Scientist: How does a small helical protein grip a surface where leucines and a tryptophan lie among charged side chains and backbone groups that could bond to water instead? The target is a putative tRNA (cytidine(34)-2'-O)-methyltransferase from a Tissierellia bacterium.

Target: MHLVLFEPRIPQNTGNISRSCVLTGAKLHLIEPLGFSLAESHLKRSGLDYWPHLLLEVHPSLNDFLSAYVNESIYLVTSKAEKSFWEEQYPEDVFFLFGREDSGVPMSIHERFIDHRIKIPMPGAMNDRSLNLSNSASIVLYEALRQRIGNRER

Starting minibinder: SLYDFVRRNPEAFREVAEQLLALAESGEGARITRSEREAAEEFLRAEERRRRNGNGNDSDDDDEDELEEDIAFAGFLLLQSRVFRALLEALLQ

The predicted pose of the binder on its target:
Amino acid sequence: MHLVLFEPRIPQNTGNISRSCVLTGAKLHLIEPLGFSLAESHLKRSGLDYWPHLLLEVHPSLNDFLSAYVNESIYLVTSKAEKSFWEEQYPEDVFFLFGREDSGVPMSIHERFIDHRIKIPMPGAMNDRSLNLSNSASIVLYEALRQRIGNRER
Amino acid sequence: SLYDFVRRNPEAFREVAEQLLALAESGEGARITRSEREAAEEFLRAEERRRRNGNGNDSDDDDEDELEEDIAFAGFLLLQSRVFRALLEALLQ
Repeated sequence: MHLVLFEPRIPQNTGNISRSCVLTGAKLHLIEPLGFSLAESHLKRSGLDYWPHLLLEVHPSLNDFLSAYVNESIYLVTSKAEKSFWEEQYPEDVFFLFGREDSGVPMSIHERFIDHRIKIPMPGAMNDRSLNLSNSASIVLYEALRQRIGNRER
Repeated sequence: SLYDFVRRNPEAFREVAEQLLALAESGEGARITRSEREAAEEFLRAEERRRRNGNGNDSDDDDEDELEEDIAFAGFLLLQSRVFRALLEALLQ
């Protein structure tokens, strides 16, 4: 499993997501520019126990990432999608792409992934708002993990 | 552990970090990301501070541990770089 953050802005979200990646065995991909310095980020303050086990790759741009992973199964996680994240069957090496905390992804990225978009349903109050990026990442990672574990038990 | 690997190879990491910065300044070869450049700069800064503290007055054990963690974290970030790993592997052959 792979988790891809497009131009993340808030270091605490990236720090929290890094922990979720370590605990699920997922690889974290960060697409520059970042809104913070990794060398001075909250990632370091997430503690000794997690970051030495983190599988991490930093990419200069989205195009560099896409060129390196041209044949991979990549899903854009966005509230603009029609399909809920639990309605999809994920391969073991799936990639989940998340947009910026403040502005999401450019329209061209939505168009590029039009057939591979998934949403997290929010049927409760204030459903015109977004979940926190780190919560959204954990929800999607654990559905993919649930499918993987369920497949092995069969 | 990663701490042990970085600590066992401080001269190699310093040399390759300097090579990475030279590549970034020259603009030749592989493109160096901002994150790679900043990790190299932080590694070299923290290493220099460690060497100066080793020659100075007694320091608190907590200050030394924090400095070792800073060096180890910068080294970890550098190990995520494909360019850094390739240079490091070439050096250690």

Colleague: It has to cover the oily patches and give polar partners to the groups it buries. All structures and binding effects here are computed, not measured.

Scientist: Take the binder substitutions Glu38Asp/Ala72Thr. Glu38 hydrogen-bonds to target Ser37, and Ala72 rests against target Trp51.

Colleague: Predicted binding is about unchanged, so the start remains the running best. Asp38 keeps the hydrogen bond, suggesting that a shorter acid suffices, while Thr72 only grazes Trp51.

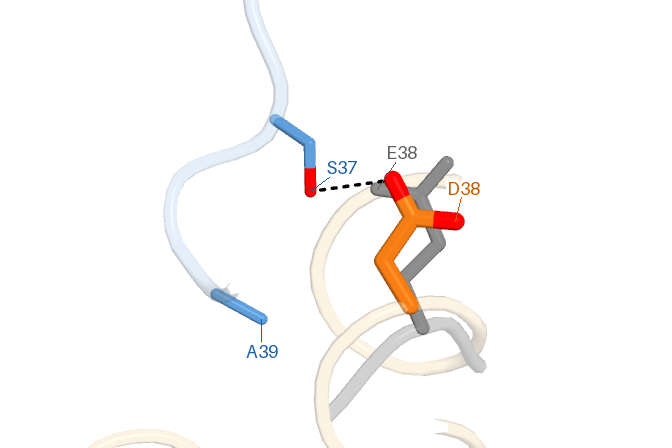
Glu38Asp near target Ser37 and Ala39, with the old side chain gray, the new one orange and target residues blue. Dashes in these pictures mark polar contacts in a single prediction; the description keeps to bonds found in a majority of the models.

Scientist: What about Asp70Ser/Phe73Leu? Asp70 forms a salt bridge with target Lys44, and Phe73 lies against Lys44 and Trp51.

Colleague: This variant scores level with the start and is set aside. Ser70 hydrogen-bonds to Lys44 and Leu73 touches the same partners as Phe73, so both may be adequate stand-ins.

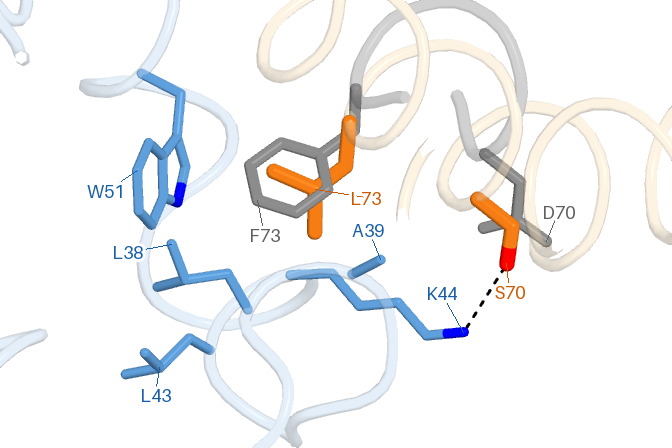
Asp70Ser/Phe73Leu near target Lys44 and Trp51.

Scientist: And Thr33Phe/Phe73His? Thr33, in a binder loop, touches target Pro60, and Phe73 meets Lys44 and Trp51.

Colleague: It is a poorer predicted binder. His73 adds a hydrogen bond to the backbone of target Leu38, but Phe33 finds no lasting partner and binder Glu38 loses Ser37. The new bond apparently cannot offset the rest.

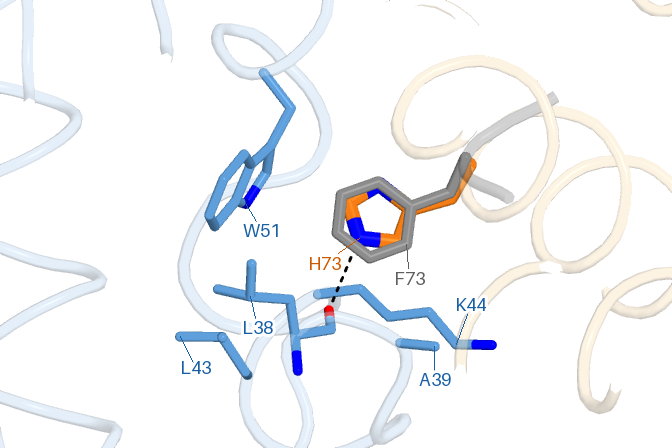
Phe73His near target Leu38, Lys44 and Trp51.

Scientist: How does Phe73Tyr/Phe76Val fare? Both phenylalanines sit in the binder's fourth helix, against target Trp51.

Colleague: The pair is predicted to stabilize the complex and becomes the running best. Tyr73 hydrogen-bonds to the target's Leu38 backbone and contacts Leu38, Ala39, Lys44, Leu48 and Trp51. Val76 merely brushes Trp51 and Pro52, while binder Tyr3 gains a bond to the Leu48 backbone. Tyrosine plausibly suits a mixed surface by pairing a broad ring with a hydroxyl, though either substitution could contribute.

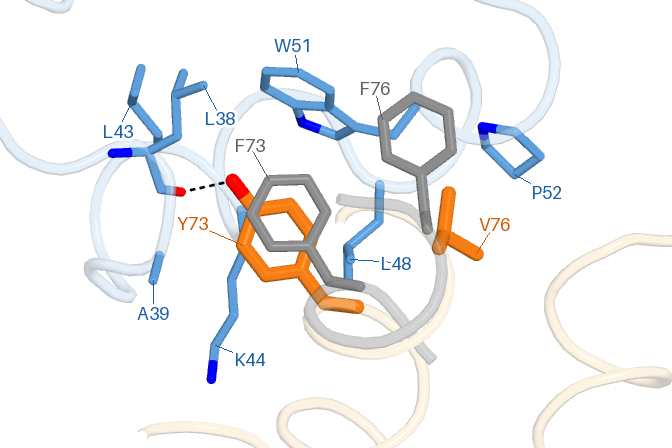
Phe73Tyr/Phe76Val near target Leu38, Leu48, Trp51 and Pro52.

Scientist: From there, Glu38Gly/Glu66Pro? Glu38 bonds to target Ser37, and Glu66 pairs with target Arg45.

Colleague: Predicted binding is reduced. Both polar links disappear, and glycine and proline may also unsettle their helices.

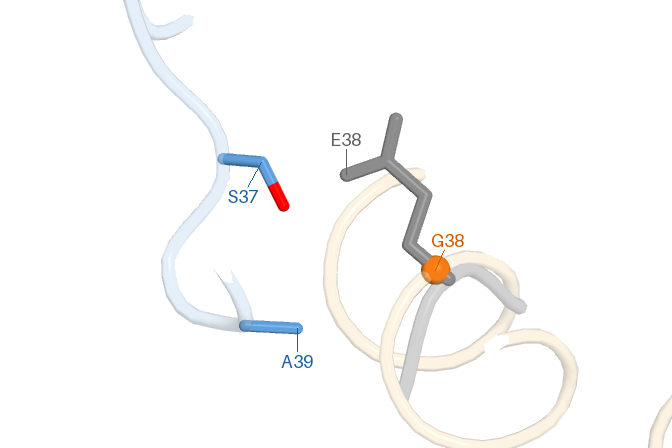
Glu38Gly near target Ser37 and Ala39.

Scientist: What does Leu77Val do? Leu77, in the fourth helix, nestles against target Leu38, Ala39 and Trp51.

Colleague: It is predicted to destabilize the complex severely. Val77 scarcely reaches Leu38, and binder Arg31, Ser35 and Glu38 lose contacts too. Leucine's extra reach probably fills this hydrophobic patch and helps seat the binder.

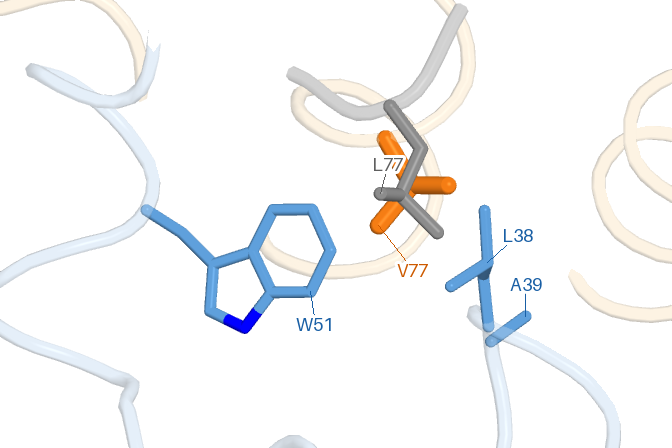
Leu77Val near target Leu38, Ala39 and Trp51.

Scientist: Consider Tyr3Trp/Glu38Ser. Tyr3, in the first helix, touches target Leu48 and Pro52 and bonds to the Leu48 backbone; Glu38 bonds to Ser37.

Colleague: That scores below the running best. Trp3 keeps the packing without the hydrogen bond, while Ser38 still bonds to Ser37. The missing tyrosine hydroxyl may matter, as may the lost charge.

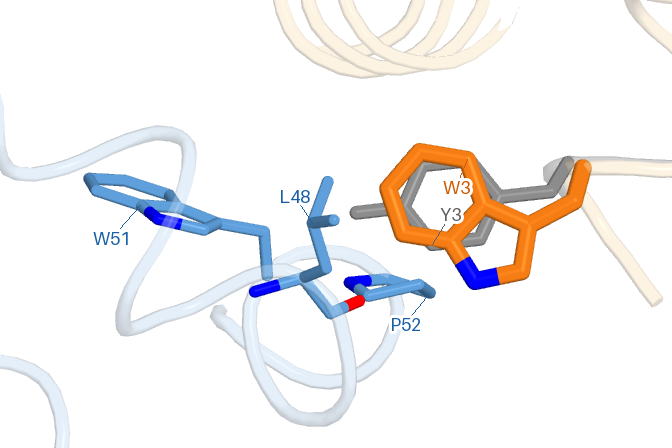
Tyr3Trp near target Leu48, Trp51 and Pro52.

Scientist: What of Ser59Ala/Tyr73Arg? Ser59 is in a loop with no regular target partner, and Tyr73 spans the patch from target Leu38 to Trp51.

Colleague: It is a much poorer predicted binder, with no reliable placement on the target. A flexible positive side chain probably fits badly among the leucines and beside Lys44, although Ala59 cannot be ruled out.

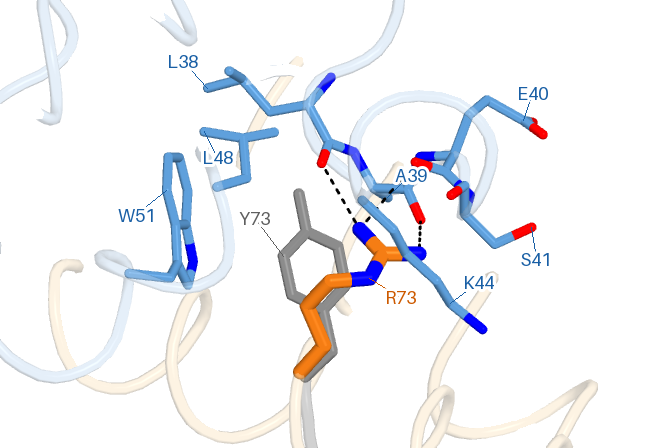
Tyr73Arg near target Leu38, Lys44, Leu48 and Trp51.

Scientist: And Ala74Leu? Ala74, in the fourth helix, makes no persistent target contact.

Colleague: Predicted binding is improved, giving a new running best. Leu74 takes over contact with target Ala39 from binder Tyr73 and Leu77, and binder Gln80 gains a bond to the target's Leu56 backbone. The longer side chain likely reaches surface that alanine cannot.

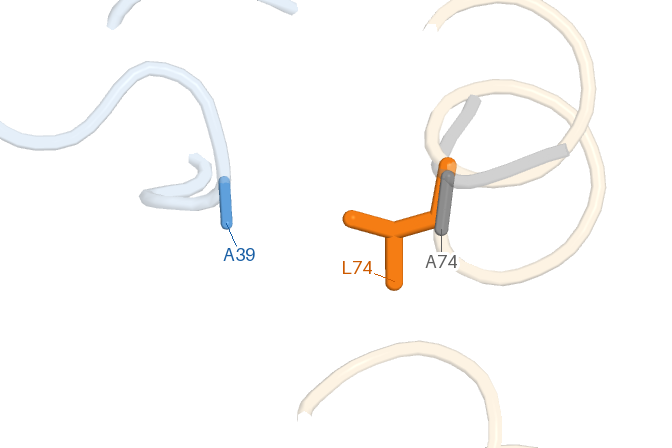
Ala74Leu beside target Ala39.

Scientist: How about Glu38Tyr/Tyr73Phe? Glu38 bonds to target Ser37, and Tyr73 to the target's Leu38 backbone.

Colleague: The variant scores far below the running best, and its bound position is too uncertain to read contacts from. Phenylalanine lacks the hydroxyl, but it serves in the starting design, so the bulky Tyr38 may well share the blame.

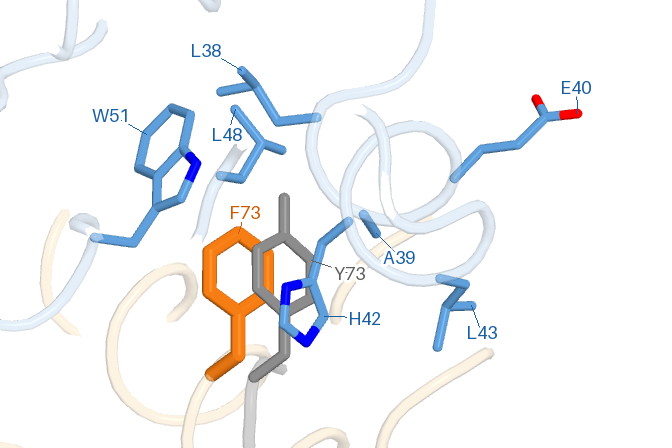
Tyr73Phe near target Leu38, Leu48 and Trp51.

Scientist: What happens with Glu69Lys/Leu74Gln? Glu69 has no steady partner at this stage, and Leu74 touches target Ala39.

Colleague: Predicted binding is essentially unchanged, and neither is kept. Lys69 leans on target Leu48, while Gln74 still covers Ala39 and bonds to its backbone. Reach may count for more than oiliness at binder position 74.

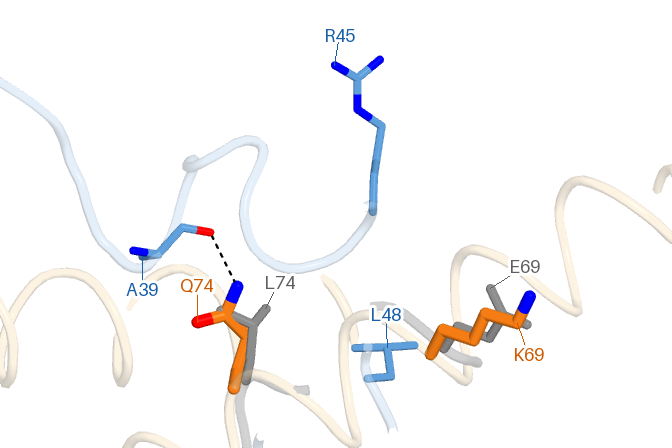
Glu69Lys/Leu74Gln near target Ala39, Arg45 and Leu48.

Scientist: Take Leu2Arg/Leu67Val. Leu2, in the first helix, touches target Pro52; Leu67 has no regular contact.

Colleague: This is a better predicted binder and becomes the running best. Arg2 stays against Pro52 and adds a hydrogen bond to the target's Leu54 backbone, while Val67 remains off the interface. Arginine's long stem and polar tip offer a likely explanation, though the substitutions are not separated.

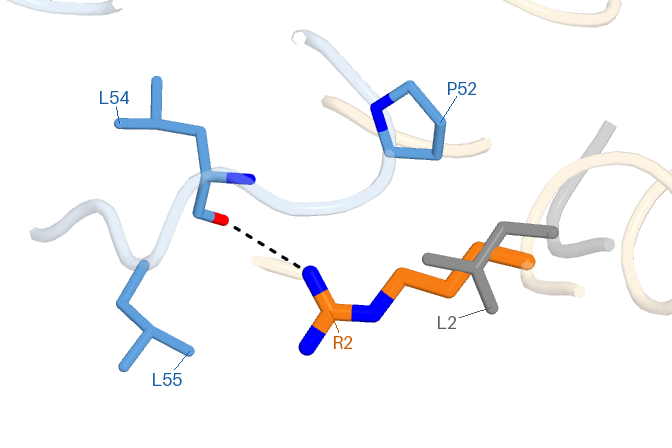
Leu2Arg near target Pro52, Leu54 and Leu55.

Scientist: And Asn55Arg/Asp58Glu? Neither binder residue consistently touches the target.

Colleague: It scores about level, so the running best stands. The replacements also stay clear of the target. Binder Glu66 loses its salt bridge to Arg45 and binder Arg2 gains a bond to the Pro52 backbone, shifts that may cancel.

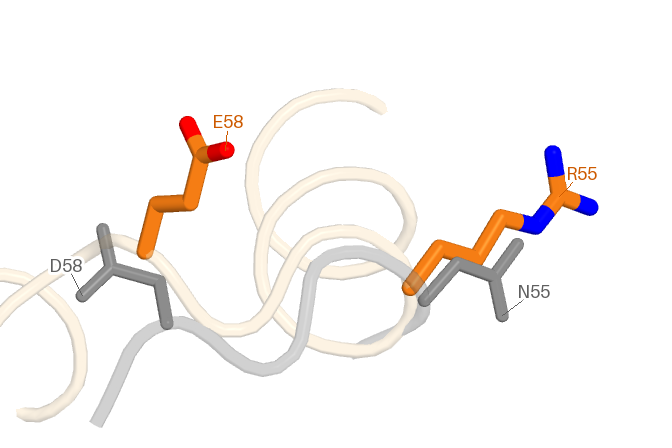
Asn55Arg/Asp58Glu, with no target residue close enough to draw.

Scientist: What about Ser35Tyr/Val76Leu? Ser35, in the third helix, bonds to target Glu32 through both backbone and side chain and touches target Val58. Val76 touches Trp51.

Colleague: Predicted binding is sharply reduced. Leu76 reaches Trp51 and Pro52, but Tyr35 loses the side-chain bond to Glu32, and binder Arg34 loses its backbone bond there too. I suspect the ring crowds a spot suited to serine, though Leu76 may contribute.

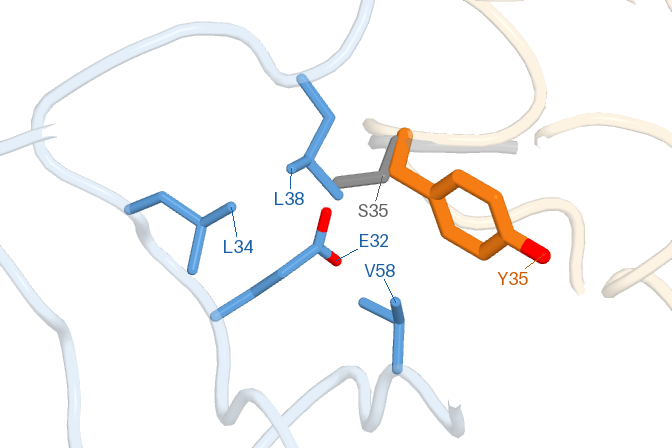
Ser35Tyr near target Glu32, Leu34, Leu38 and Val58.

Scientist: And Arg34Gln/Ala39Leu? Arg34 bonds through its backbone to target Glu32, and binder Ala39 just skims target Ala39.

Colleague: Predicted binding is about the same, so the pair is left behind. Gln34 keeps the backbone bond, which needs no particular side chain. Leu39 contacts target Leu38 and Ala39, but binder Tyr73 loses Leu48 and a backbone bond to Trp51, perhaps offsetting that gain.

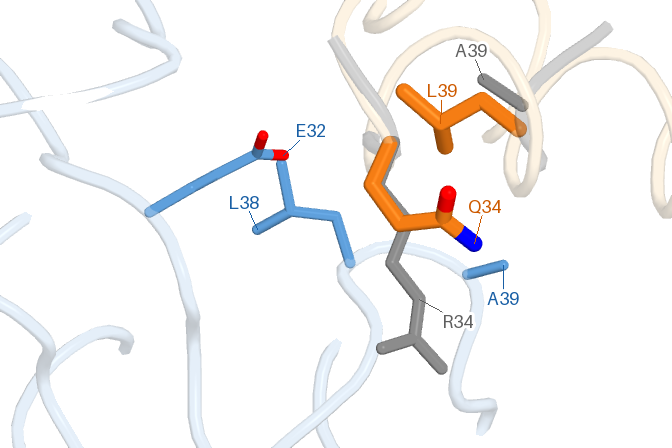
Arg34Gln/Ala39Leu near target Glu32, Leu38 and Ala39.

Scientist: Which design is best overall?

Colleague: The one carrying Leu2Arg/Leu67Val/Phe73Tyr/Ala74Leu/Phe76Val. It is a far better predicted binder than the start, with a confidently modelled interface.

Final design: SRYDFVRRNPEAFREVAEQLLALAESGEGARITRSEREAAEEFLRAEERRRRNGNGNDSDDDDEDEVEEDIAYLGVLLLQSRVFRALLEALLQ

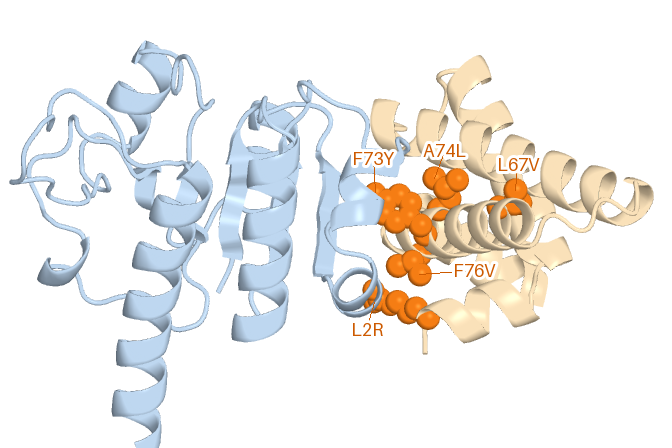
The final complex, with the target pale blue, the binder pale orange and side chains that differ from the start as orange spheres.

Scientist: So what does this target want?

Colleague: The predictions favor a fourth helix that covers the target's Leu38, Ala39, Leu48 and Trp51, with tyrosine at binder position 73, leucine at 77 and a side chain longer than alanine at 74. Leu77 and Leu74 have the clearest support, from single substitutions.

Around that core, they favor binder residues that bond to the target's backbone, namely Arg2, Tyr3 and Gln80, along with a small hydroxyl at binder position 35 for target Glu32 and an acid at 38 for target Ser37. The salt bridges from binder Glu66 and Asp70 look more negotiable.

They argue against shortening Leu77 and, less certainly because the evidence comes from pairs, against arginine at binder position 73, bulky rings at 33, 35 or 38, and proline at 66.